# Minibinder substitutions against an archaeal nucleotidyl transferase domain

The target is a polymerase nucleotidyl transferase domain-containing protein from unclassified Candidatus Micrarchaeota.

Target sequence: MVSEQDWKTARRFKAGLSKRITVAKLILFGSRARGEGTGDSDFDWIVVSPSFKGIEWHERALKKKVFDAWNAVAPADFICYTPNEFDDCSKRVSIVKKAL

Starting minibinder: MKKYELKLIRSFRVGKSSVSLYQLDDVYLLEFTDKNGKTKALYFSRSNPKRMYRYFDRIQEFFKKNKNSLDLEDAIEYKIFLEAKEV

Structure prediction before any mutation:
Amino acid sequence: MVSEQDWKTARRFKAGLSKRITVAKLILFGSRARGEGTGDSDFDWIVVSPSFKGIEWHERALKKKVFDAWNAVAPADFICYTPNEFDDCSKRVSIVKKAL
Amino acid sequence: MKKYELKLIRSFRVGKSSVSLYQLDDVYLLEFTDKNGKTKALYFSRSNPKRMYRYFDRIQEFFKKNKNSLDLEDAIEYKIFLEAKEV
């Protein structure tokens, strides 16, 4: 269960991201998404955007200034997908979920 | 213009797939590479190195416990997405 404070932080981050890239999806995962985060826990983000098209995986968050859009005190980690890449991962997750 | 140099910190293999931790300037990257050398996920962190080591260790523990999964790379992505909340 995501806390009220963390939802406020998430909405602010989405707004800041939207000034820089087209945000197809913004997804919180990890301990804060489970409601198990502390004040110093990382925010774990999946950022889905067509703006990452044509950019090497390791350069996406830096070249598209995803780090710069994050201005909260707590640290944040990012996985940056194009919509096609995210759709492919979602399909694989469904298959693994059935097997587990 | 700032140059970005990847520095390999540590890695391990599962079959032909690999999990690698890099340092790129002042951030840390966790890369999953499939059996064909294609990157499946890349995890950026501006947090301290201890958090990246913890993620690395949890991935290794997951592989040890889930040796019968259909695809260990997909199993890692499953664990990430299982807990996800869309904003």

All structures here are computed, and whether a substitution strengthens, weakens or preserves binding is likewise a prediction, never a measurement.

## Binder strand 4 and the two helices

With S45I in place, predicted binding is weaker than for the starting design, which serves as the baseline. The substitution trades a small hydroxyl on binder strand 4 for a branched hydrocarbon that cannot form side-chain hydrogen bonds. Neither version settles into a reliable position on the target, so no contact can be blamed. Serine stays.

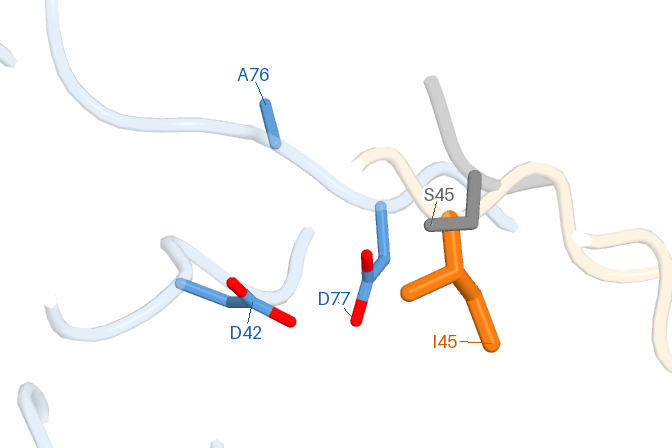
S45I near target D42, A76 and D77, with the old side chain gray, the new one orange and target residues blue. The close-ups each come from a single predicted structure, whose polar contacts are dashed; some don't hold up in repeat predictions, and the text doesn't count them.

The binder with R46F/Y55L/D74Q is predicted to roughly match the baseline. Its model does show contacts: F46, in the loop after strand 4, rests against target F67, and Q74 in helix 2 lies against target V96. L55 in helix 1 finds no lasting partner. These contacts bring no clear advantage, and the baseline is unchanged.

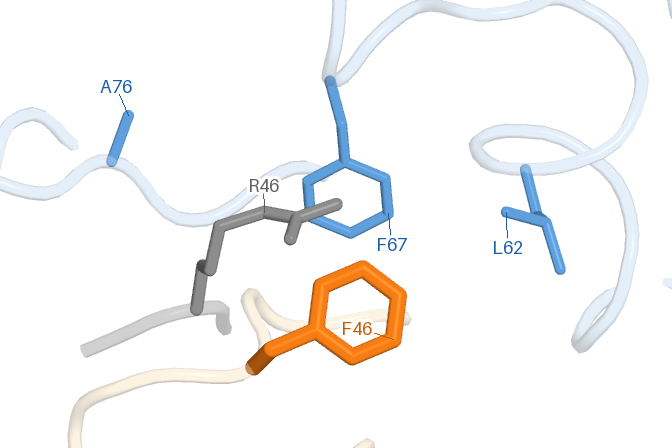
R46F beside target L62, F67 and A76.

In the Y43T mutant, the modelled association is about as strong as in the baseline. Threonine suits a strand and keeps a hydroxyl, but lacks the ring and reach of tyrosine. With the docking uncertain in both models, this says little about what the strand 4 position needs. Tyrosine is retained.

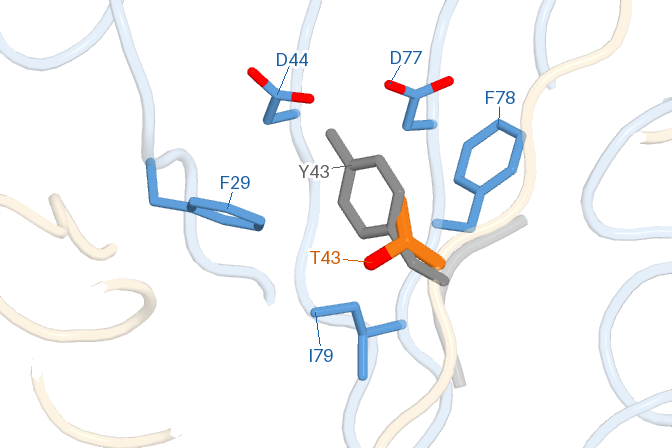
Y43T with target F29, D44, D77, F78 and I79.

Per the model, A41L/R51Y/L70S probably impairs recognition of the target. It enlarges a strand 4 side chain, removes a positive charge from helix 1 and makes a hydrophobic loop residue polar. There is no dependable arrangement before or after to separate these effects, and the set is dropped.

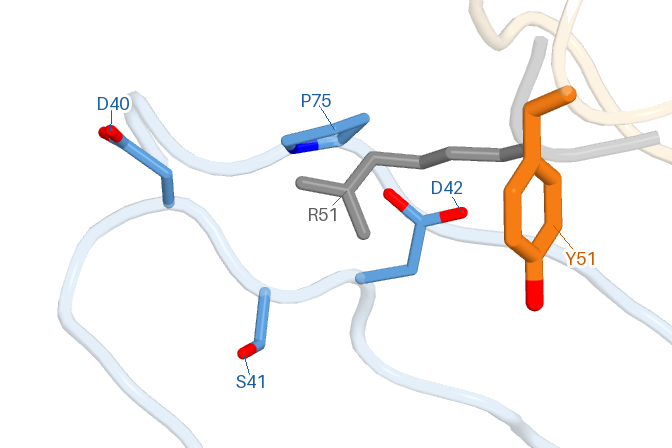
R51Y near target D40, S41, D42 and P75.

## The loops near the binder's termini

The computed verdict on L6A is an impaired binder. This position in the N-terminal loop loses most of its hydrophobic side chain, but the complex remains too uncertain to show what that costs. The mutant is set aside.

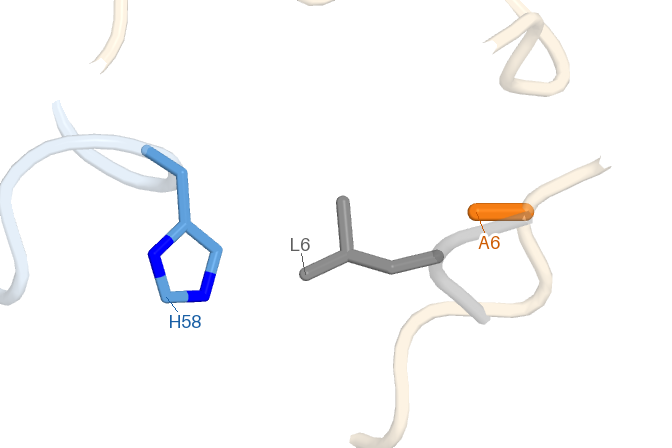
L6A next to target H58.

With L6I, binding is also predicted to be weaker than for the baseline. Isoleucine matches leucine in size and hydrophobicity, so lost bulk cannot account for both results at this position. Again there is no trustworthy interface to inspect, and leucine remains.

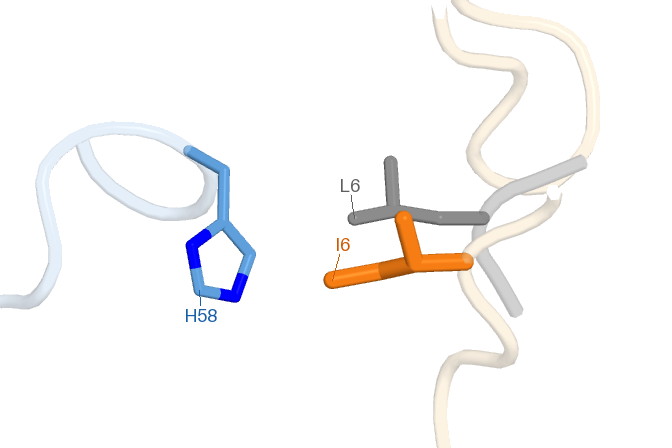
L6I next to target H58.

The I80E/A84E/K85A mutant underperforms the baseline in the prediction. It adds acids to helix 2 and the C-terminal loop and removes a lysine, making this end of the binder considerably more negative. The placement on the target is still unresolved, so the cause is too. The starting design continues as the baseline.

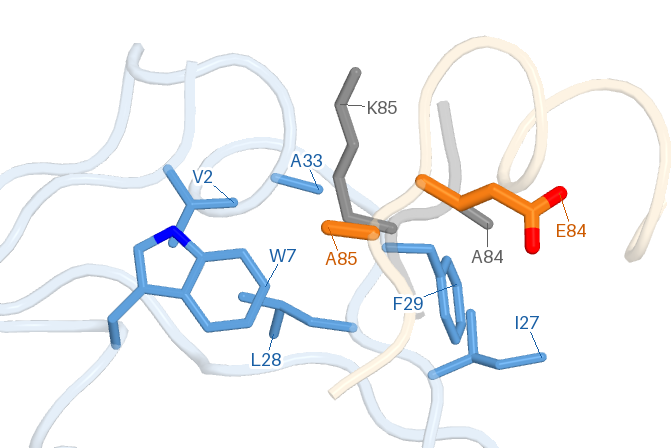
K85A and A84E with target V2, W7, I27, L28, F29 and A33.

## Strand 4 and the surface around target W57 and F67

In the L42S/F44I/E73I mutant, the predicted association is far stronger than in the baseline, and a defined interface appears. On binder strand 4, I44 nestles against target A61, F67 and F78, while its backbone hydrogen-bonds to that of target F78. S42 lies against target W57. I73, in helix 2, has no persistent contact.

Isoleucine favors strand conformations, and smaller side chains at 42 and 44 may let the binder's strand approach the target's closely enough to pair. That is an inference, since the substitutions arrive together. All three enter the new baseline.

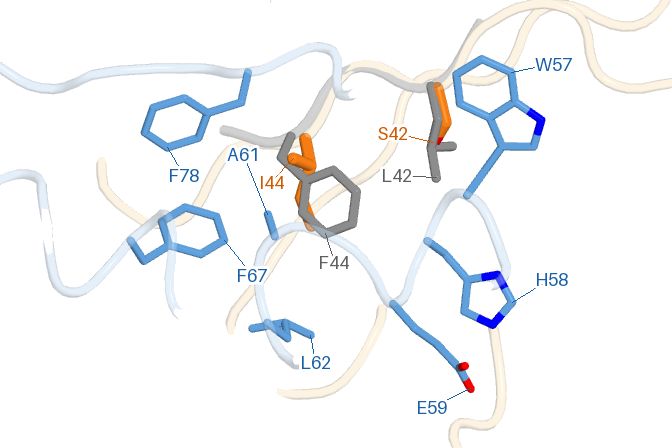
F44I and L42S against target W57, H58, E59, A61, L62, F67 and F78.

According to the model, V27T/R46F/S47V probably weakens recognition. Binder V27, on strand 3, touches target L62 and F67, and the similarly shaped but polar threonine loses both. In the loop, F46 reaches target L62 as well as the F67 that arginine already met, and V47 sits more firmly against target P75 than serine did.

Meanwhile, binder Y43 loses its hydrogen bond to target D44 and its contact with target F78. The added hydrophobic contacts apparently fail to offset these losses, and the mutant is not kept.

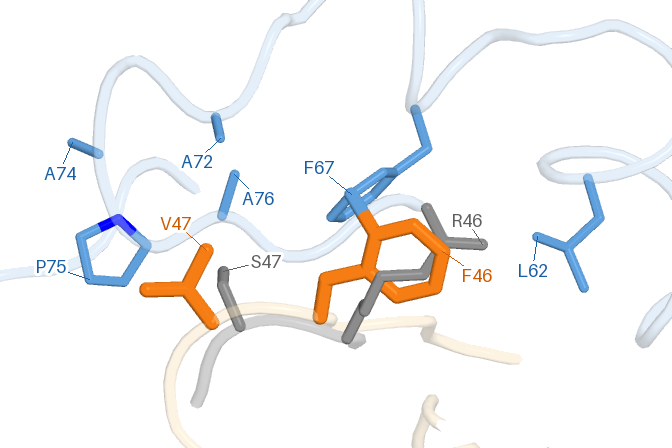
R46F and S47V near target L62, F67, A72, A74, P75 and A76.

For E31R/E83K/K85Y, the calculation returns a roughly equivalent binder. R31 on strand 3 leans on target W57, which glutamate only grazed. In the C-terminal loop, Y85 adds target W7 to the V2 and A33 contacts of lysine and keeps the backbone hydrogen bond to target L28.

The charge reversal in helix 2 gives up more: binder E83 forms a salt bridge with target R34 and a hydrogen bond to the target G30 backbone, whereas K83 merely lies alongside R34. Gains and losses may cancel. The baseline stays.

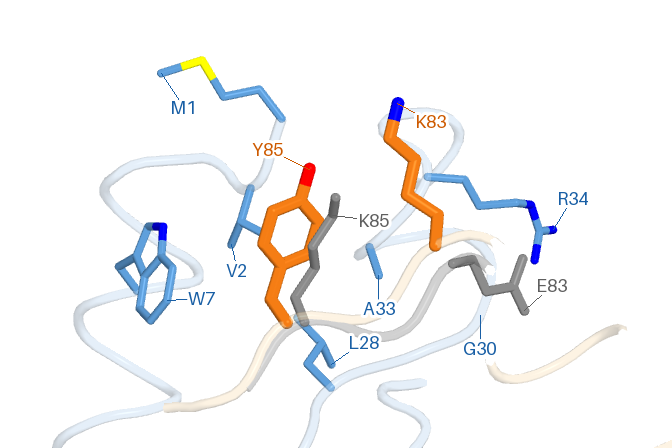
K85Y and E83K with target M1, V2, W7, L28, G30, A33 and R34.

With R46M/N48S/A84H in place, modelled binding falls below the baseline. In the loop after strand 4, M46 leaves target F67 and only brushes A76 and D77, while the shorter S48 loses asparagine's hydrogen bond to target D42. H84 makes fuller contact with target I27 and F29 than alanine did.

Binder V27, S42 and Y43 also lose interactions, with target L62, W57 and D44 respectively. This suggests a shift along the central strand that the new contacts do not repay. The set is discarded.

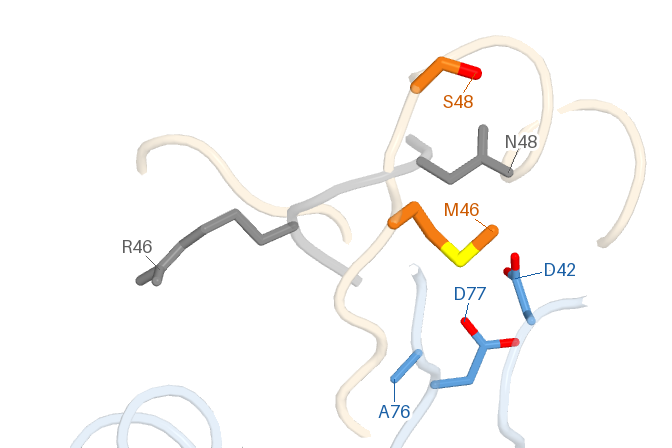
R46M and N48S near target D42, A76 and D77, with the old binder laid onto the new pose.

The binder with A41P is expected to bind less well than the baseline. Proline itself presses against target W57 and Y81, which alanine scarcely reached. However, binder S42 parts from target W57, and binder Y43 loses its hydrogen bond to target D44 and its contact with D77.

Proline lacks a backbone NH and restricts the chain's geometry, so it plausibly distorts strand 4 at its neighbors' expense. Alanine is kept.

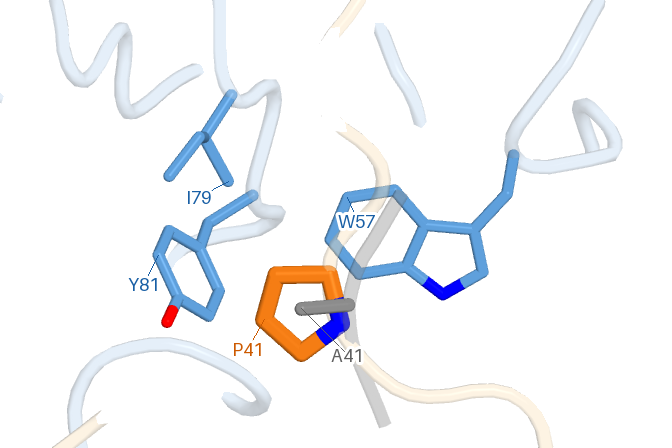
A41P against target W57, I79 and Y81.

## Target H58, the aspartates and the patch around V93

In the L6K/L24I/Y55K mutant, the computed association is stronger than in the baseline. The clearest new chemistry is in helix 1, where Y55 had no steady partner and K55 forms salt bridges with target D44 and D77. K6 in the N-terminal loop and I24 on strand 2 both keep the leucines' contact with target H58.

Elsewhere, the binder Y4 backbone gains a hydrogen bond to target H58, and binder I44 reaches target L62. Binder Y43 and R51 both release target D44. A lysine facing aspartates is an appealing explanation, but it is not tested alone. This mutant becomes the baseline.

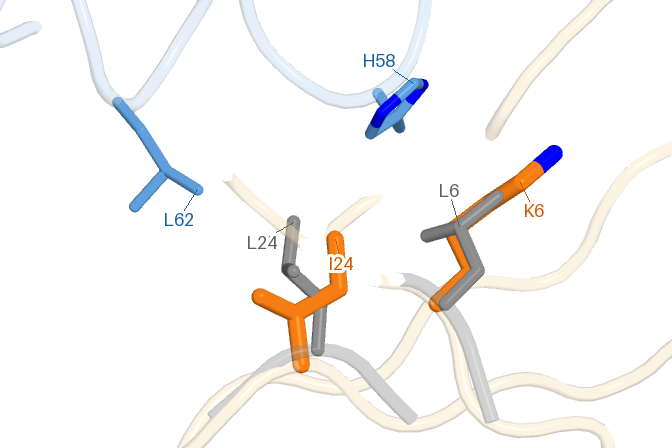
L24I and L6K beside target H58 and L62.

Per the model, K40V/D74W/F81V probably leaves recognition intact. V40 removes a strand 4 positive charge that sat close to target R92. In helix 2, W74 covers target R92 along with the V96 that aspartate touched. Binder F81, however, spans target F86, C89, S90 and V93, and valine reaches only V93. Reduced repulsion and the larger tryptophan may compensate for the missing ring. The baseline does not change.

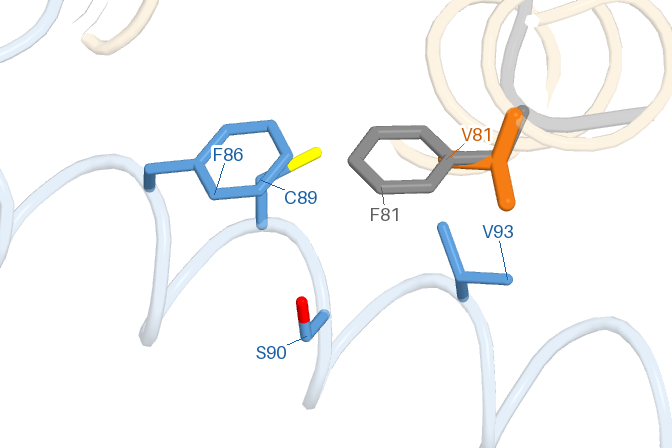
F81V with target F86, C89, S90 and V93.

The predicted verdict on Y78L is an improved binder. Tyrosine in helix 2 lies against target V96, K97 and L100, whereas leucine only skims these and V93, so local contact does not explain the gain. Farther away, binder Y43 gains hydrogen bonds to target D44 and D77. The smaller, helix-friendly leucine may allow the binder to seat better as a whole. Y78L is carried forward.

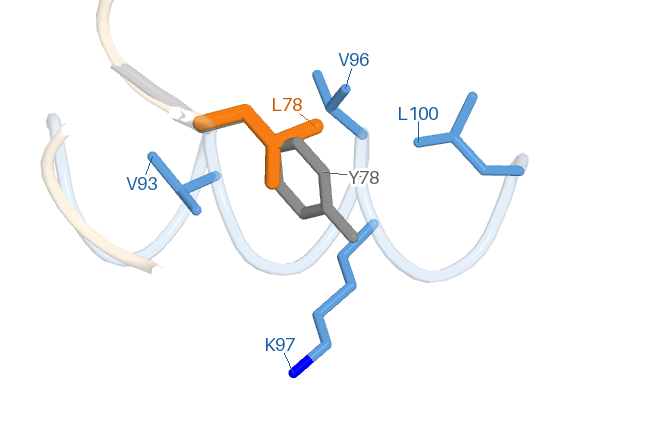
Y78L near target V93, V96, K97 and L100.

With F81Y/L82I/K85F, predicted binding is weaker than for the baseline. Y81 keeps only target V93 from phenylalanine's patch, I82 loses a faint contact with target K97, and F85 reproduces the contacts of lysine. Binder Y43 also loses its hydrogen bonds to target D44 and D77.

The added hydroxyl at 81 may fit poorly, but valine shed the same contacts in a mutant that held level, so that loss is not a sufficient explanation. These substitutions are left behind.

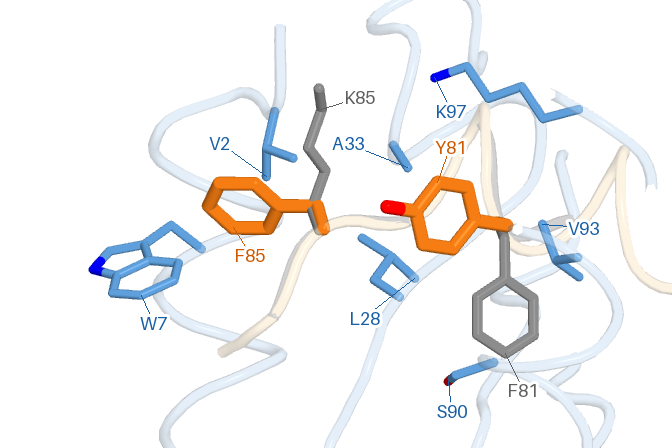
K85F and F81Y with target V2, W7, L28, A33, S90, V93 and K97.

The binder with R51K is predicted to outbind the baseline. In helix 1, arginine forms salt bridges with target D42 and D77, and lysine keeps only the one to D42. Binder K55 also loses its bridge to target D44, while binder L70 gains contact with target V96. The contacts do not readily explain the improvement, though a more compact charged group may fit better here. R51K is adopted.

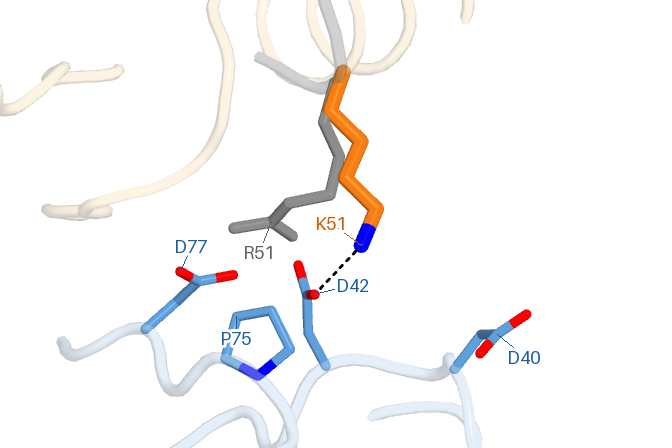
R51K near target D40, D42, P75 and D77.

## The whole interface

The best design overall carries L6K/L24I/L42S/F44I/R51K/Y55K/E73I/Y78L. It is predicted to bind far better than the starting design, with a confidently modelled interface.

Final minibinder: MKKYEKKLIRSFRVGKSSVSLYQIDDVYLLEFTDKNGKTKASYISRSNPKKMYRKFDRIQEFFKKNKNSLDLIDAIELKIFLEAKEV

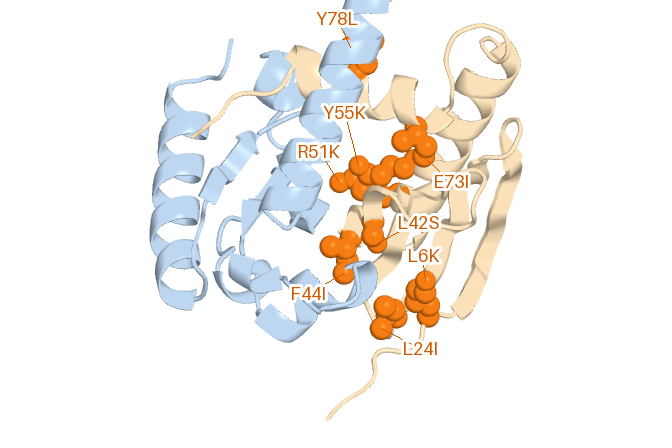
The final complex, with the target pale blue, the binder pale orange and side chains that differ from the start as orange spheres.

## What the target wants from a binder

The predictions favor a central strand that pairs its backbone with target F78. Binder I44 does this while setting a branched hydrophobic side chain against target A61, L62, F67 and F78, and a small residue at binder 42 lies against target W57. Binder I24 and V27 extend the nonpolar contact around target L62, with Y4 and K6 meeting target H58.

The target's aspartates favor hydrogen-bond donors and positive charge. In the final model, binder Y43 bonds to target D44 and D77, S45 bonds to D77, and K51 and K55 both pair with D42. Lysine is preferred over arginine at 51.

Along helix 2, the predictions favor leucine over tyrosine at 78. Binder F81 covers the patch from target F86 to V93, while E77 and E83 pair with target R92 and R34. The C-terminal loop adds backbone pairing, K85 with target L28 and V87 with target L26, and V87 also tucks against target W7 and W45. These features belong to the final model but are not tested individually.

The predictions argue against proline at binder 41. More tentatively, because the evidence comes from combined substitutions, they disfavor a polar residue at 27, loss of the R46 and N48 contacts, and tyrosine at 81. Extra contact at one residue is a poor guide on this target, especially when it loosens the central strand.